# Side-chain substitutions at the interface of a FabZ minibinder

The target is bacterial FabZ, the 3-hydroxyacyl-ACP dehydratase of fatty acid synthesis. The site comprises an exposed β-strand edge, a largely hydrophobic patch beside it, and the target's C-terminal helix and tail.

Target sequence: MDSFSLDCRELQAYQPNRYPFLMIDHVDEVAPGQFARGYKNLTLNEWYFPVHFPDGPNMPGALQLEALAQMLTVAITTLPGLKGKVTHALQHTVRFRREVVPGEKFEILAEVLSWKRGICKGKGTATVNGEIACEADMMITIPEILEQYLPRAKG

Starting 77-residue minibinder: HVEREFSDDRFDVGLFEAIVAQMGEPYRLRIKEKDGEITVRFVPDWLYEALEKLAEKNGVELDDNPAELLEKYLEEN

All structures described here, and all gains, losses and neutral effects, are computed estimates rather than measurements.

In the starting design, binder strand 3 pairs with the target strand through backbone hydrogen bonds from I38, V40 and F42 to target V94, H92 and L90. Binder helix 1 and the preceding loop cover the patch around target F21 and A62. Helix 2 follows the target's C-terminal segment, and helix 3 lies over target I119, K121 and M139. Each mutant carries one substitution in the binder and is compared with the reference, the best design up to that point.

## Strand 3 and its flanking helices

With V40I in place, the binder is predicted to bind about as well as the starting design. This strand 3 residue keeps its backbone hydrogen bond to target H92, as expected when one β-branched side chain replaces another. The added methyl group finds no new partner. Elsewhere, binder L15 gains contact with target A62, and binder E37 loses its salt bridge to target R95. Valine is retained.

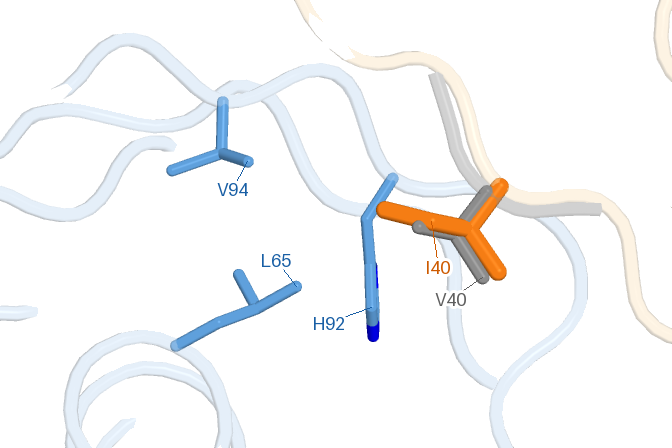
V40I beside target L65, H92 and V94, with the old side chain in gray, the new one in orange and target residues in blue. In every panel, a dashed line is a polar contact in that particular model; some don't hold up in repeat predictions, and the text doesn't count them.

The A18M mutant probably binds about equally well, according to the prediction. Alanine in helix 1 already rests against target F21, and the longer methionine reaches only the same ring. The reference is unchanged.

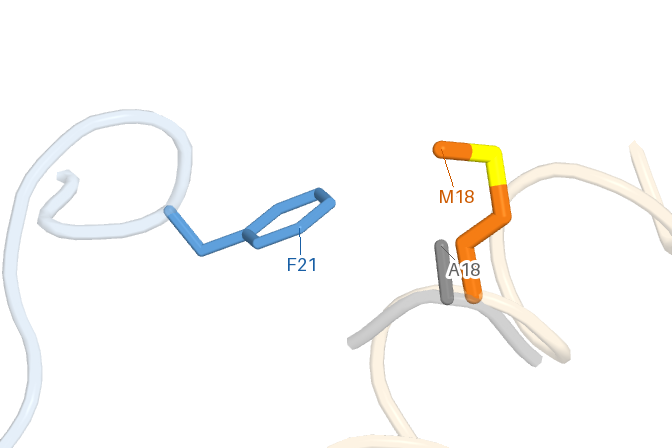
A18M and the neighboring target residue F21.

The modelled interaction of the K53N mutant keeps the strength of the reference. Lysine in helix 2 only grazes target A153, and asparagine makes no lasting contact, so there appears to be little to lose with the positive charge. Lysine stays.

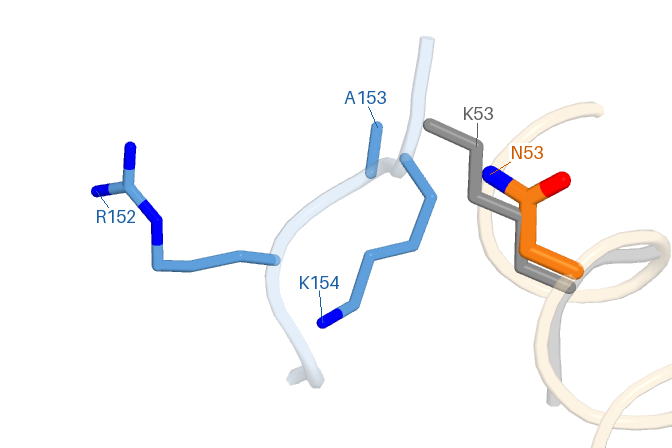
K53N near target R152, A153 and K154.

E71H can be regarded as neutral for predicted binding. Histidine in helix 3 lies against target K121 and M139, as glutamate does, but gives up the salt bridge to K121. Binder F42 also loses contact with target H88. The charge pair therefore seems dispensable while the packing remains. The substitution is not carried forward.

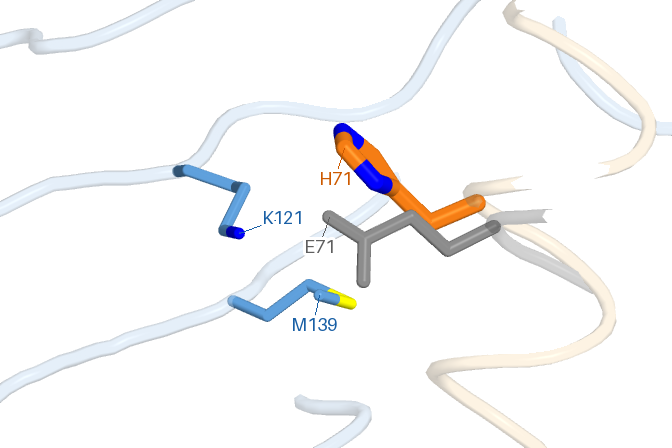
E71H with target K121 and M139.

With R41Y in strand 3, computed binding is about the same. Arginine both contacts target Q91 and hydrogen-bonds to it, whereas tyrosine keeps only the packing, which suggests that this bond contributes little. Binder L15 gains target A62 as a partner, and binder L47 loses target L146. The starting design remains the reference.

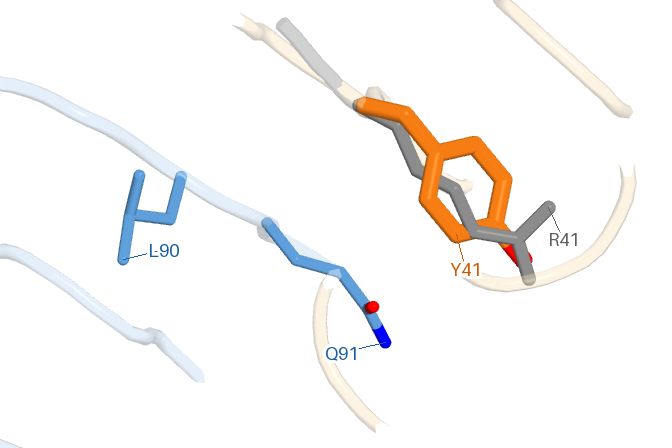
R41Y beside target L90 and Q91.

## Hydrophobic faces of helices 2 and 1

The L54I mutant is predicted to bind better than the reference. Both side chains extend from helix 2 to target P151, so the local contacts do not explain the gain, although the β-branched shape may fit the proline ring more closely. Farther away, binder R10 gains contact with target E99, while binder F11 and F42 lose target L65 and H88, respectively. This mutant becomes the reference.

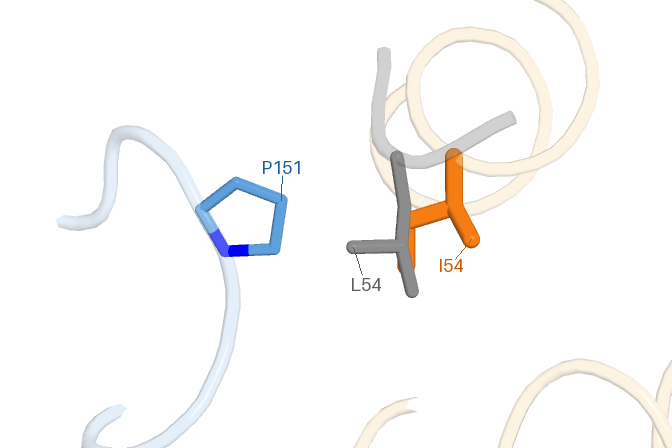
L54I and target P151.

The interaction computed for the I19F mutant is about as strong as that of the new reference. Isoleucine in helix 1 touches target F21, L63 and E66, and phenylalanine keeps F21 and E66 but loses L63. Binder F11 regains target L65, and binder R10 loses target E99. The patch seems to accommodate a ring without rewarding it, and isoleucine is retained.

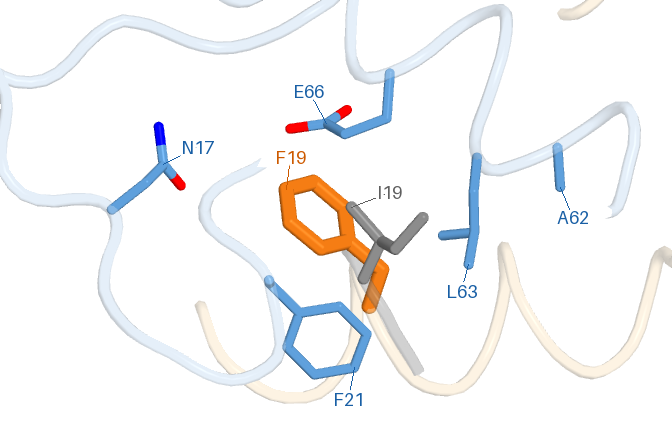
I19F among target N17, F21, A62, L63 and E66.

F16A amounts to a neutral substitution in the prediction. The helix 1 phenylalanine sits against target A62 and L65, whereas alanine scarcely reaches A62. Binder F11 picks up target L65, which may offset the missing ring, and binder R10 again loses target E99. The reference keeps F16.

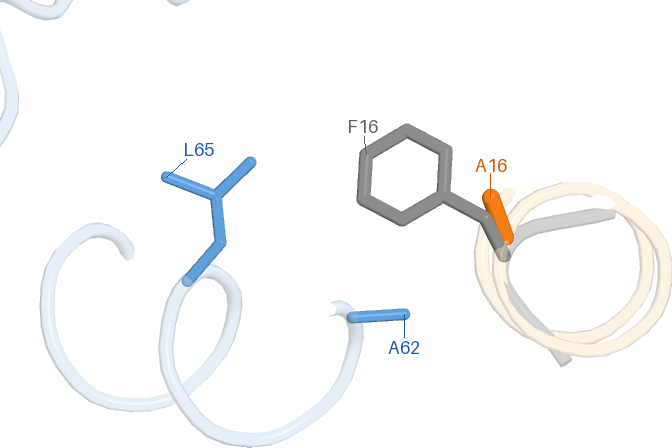
F16A beside target A62 and L65.

## Helix 3 and the target's tail

With A67F in place, the binder is expected to bind more strongly. Alanine in helix 3 contacts target Q91 and M139, and phenylalanine keeps both while extending to target L90. The ring plausibly covers nonpolar surface that a methyl group cannot reach. Binder V40 also gains packing against target H92. The improvement comes although binder R10 loses its backbone hydrogen bond to target G61 and its contact with target E99, and binder L70 loses target L146. A67F joins L54I in the reference.

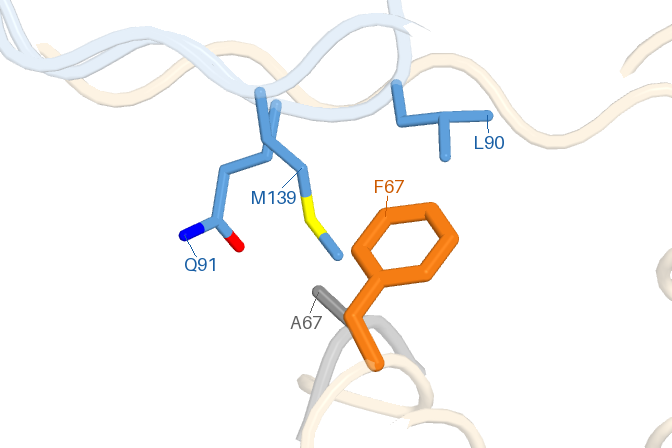
A67F with target L90, Q91 and M139.

The K53I mutant binds about as well as this reference in the model. Lysine only brushes target R152, while isoleucine lies along target P151, R152 and A153. Binder R10 recovers its backbone bond to target G61, and binder E37 gains packing against target R95. The added contacts bring no clear benefit, possibly because the end of the tail is exposed and mobile. The substitution is not kept.

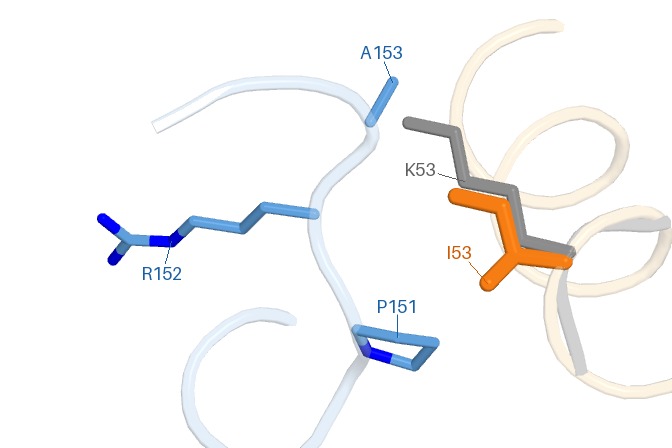
K53I alongside target P151, R152 and A153.

The predicted interaction of the K53E mutant also matches the reference in strength. Glutamate trades the glancing contact with target R152 for packing against target P151 and forms no salt bridge to the arginine. Binder P44 loses target H88. With polar, hydrophobic and acidic replacements all neutral, position 53 appears permissive, and lysine stays.

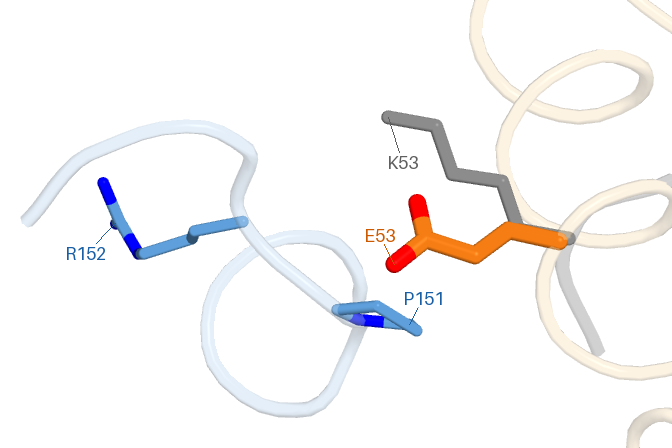
K53E near target P151 and R152.

## The paired strand and surrounding contacts

V40I, now in the background of L54I and A67F, again counts as neutral for predicted binding. The backbone bond to target H92 persists, but isoleucine lacks the packing that valine now makes with that residue. Binder F16 loses target L65, and binder L74 loses target Y149. The extra bulk seems to offer nothing in either background, and valine is retained.

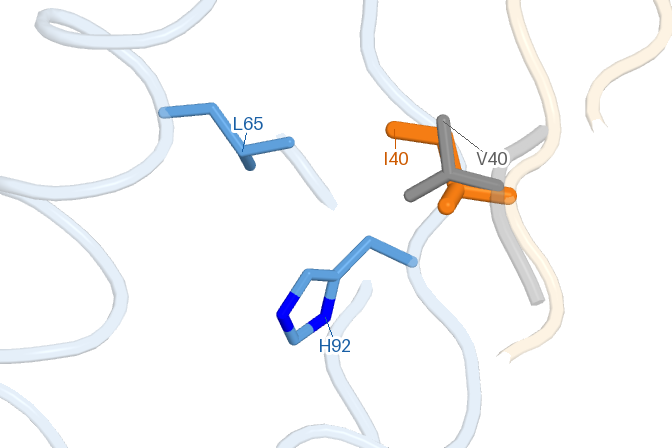
V40I beside target L65 and H92.

With F42I in place, the binder is predicted to bind far better. Both residues contact target A89 and form a backbone hydrogen bond with target L90, so the immediate partners do not account for the large effect. The differences lie mainly in the loop before helix 1. Binder D9 gains a backbone hydrogen bond to target H52, and binder R10 regains its backbone bond to target G61 and forms a salt bridge with target E99. Binder F16 loses target L65. One interpretation is that isoleucine, smaller and well suited to a β-strand, lets the whole binder seat more favorably. F42I is carried into the reference.

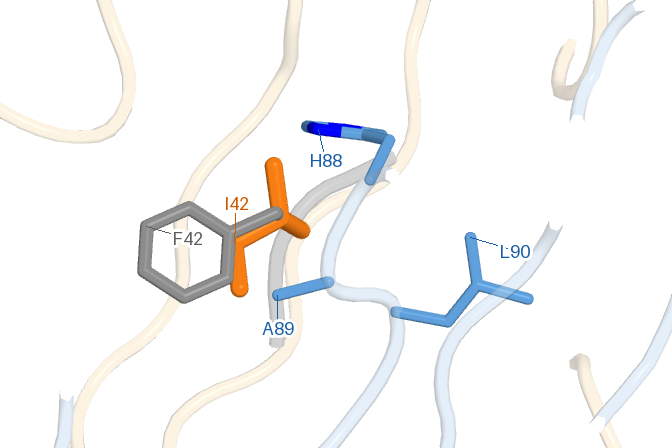
F42I with target H88, A89 and L90.

The I54G mutant probably binds worse, by the computed estimate. Isoleucine rests on target P151, which glycine hardly reaches. Binder Y73 gains contact with target L150, but binder D9 loses its bond to target H52. Glycine likely costs both hydrophobic packing and helix stability, consistent with its ranking below isoleucine here. I54 is retained.

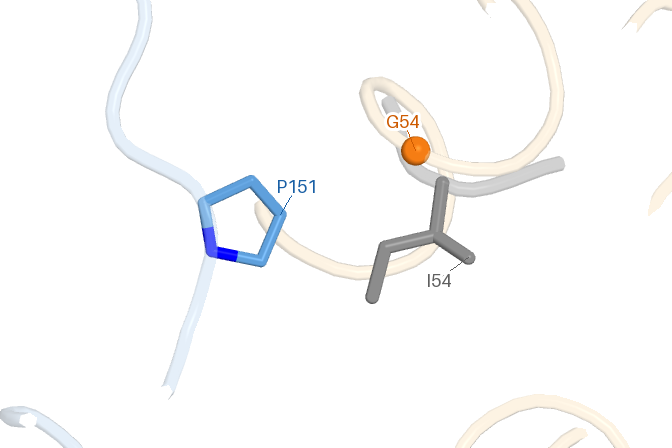
I54G and target P151.

The modelled interaction of the Q22E mutant holds the strength of the reference. Glutamine and glutamate are similar in shape, and both reach from helix 1 to target F21, so this contact appears indifferent to the added charge. Glutamine stays.

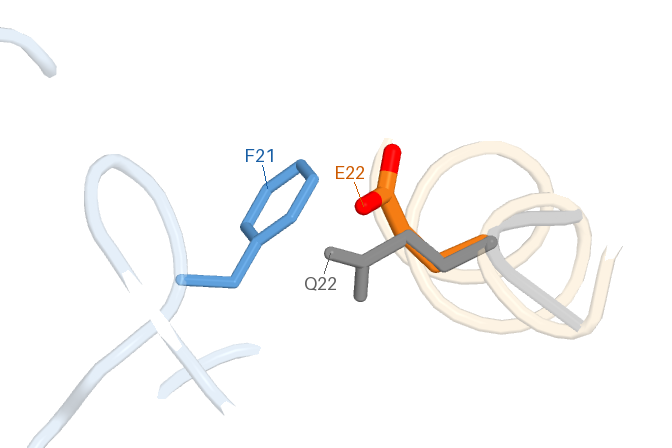
Q22E next to target F21.

R41Q is best read as neutral for computed binding. Glutamine preserves both the hydrogen bond and the packing that arginine makes with target Q91. Together with R41Y, this suggests that the position does not need a positive charge. The reference is unchanged.

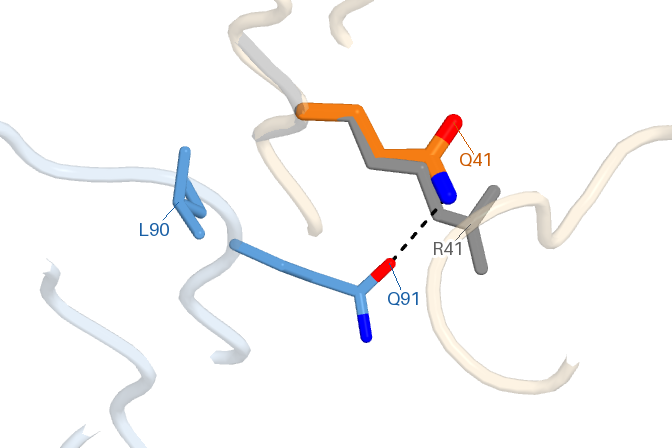
R41Q beside target L90 and Q91.

With F67Y in place, predicted binding stays about the same. Tyrosine covers target L90, Q91 and M139 just as phenylalanine does, and its hydroxyl adds no hydrogen bond to the target. Binder L47 gains target L146, while binder R41 loses its packing against target Q91. The shared ring is probably what matters, and phenylalanine is retained.

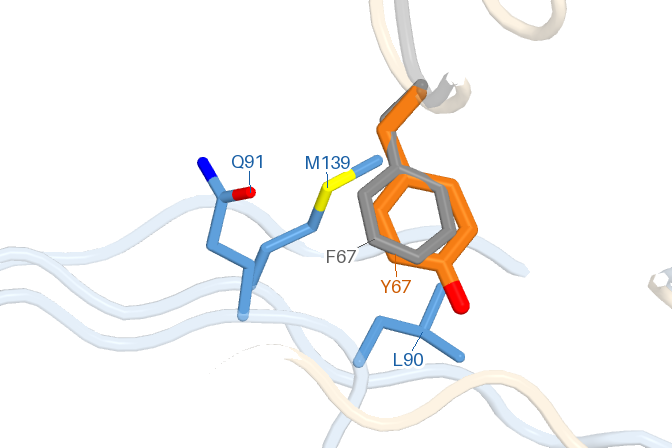
F67Y with target L90, Q91 and M139.

## The interface as a whole

The best design of the series carries F42I, L54I and A67F and is predicted to bind far better than the start.

Final sequence: HVEREFSDDRFDVGLFEAIVAQMGEPYRLRIKEKDGEITVRIVPDWLYEALEKIAEKNGVELDDNPFELLEKYLEEN

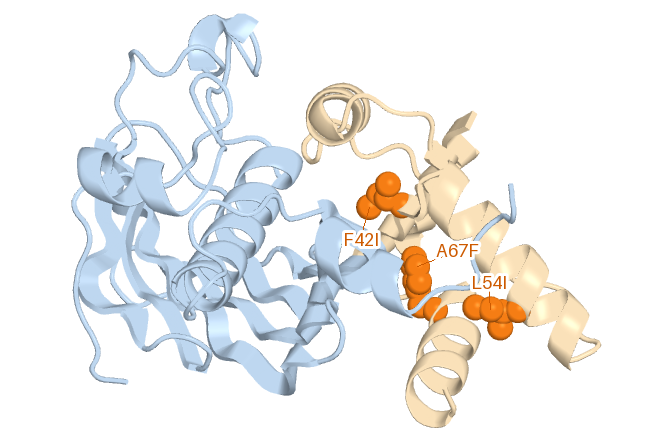
The final complex, with the target in pale blue, the binder in pale orange and the side chains changed by F42I, L54I and A67F as orange spheres.

The predictions favor a binder whose positions 38, 40 and 42 pair by backbone hydrogen bonds with target V94, H92 and L90, with hydrophobic packing on either side. On one side, binder F11, L15 and I19 cover the patch around target F21 and A62, while the loop bearing D9 and R10 makes polar contacts with target H52, G61 and E99. On the other, binder W46, A50, L70 and L74 engage the target's C-terminal segment and I119.

Side-chain choice matters most at three of the binder positions tested. Position 42, beside target A89, strongly favors isoleucine over phenylalanine. Position 54, against target P151, favors β-branched isoleucine over leucine or glycine. Position 67 favors an aromatic ring, phenylalanine or tyrosine, that spans target L90, Q91 and M139.

The predictions accordingly argue against phenylalanine at 42, loss of the side chain at 54 and alanine at 67. Binder positions 16, 18, 19, 22, 40, 41, 53 and 71 tolerate the replacements tried, and neither extra bulk nor altered charge at these sites improves predicted binding.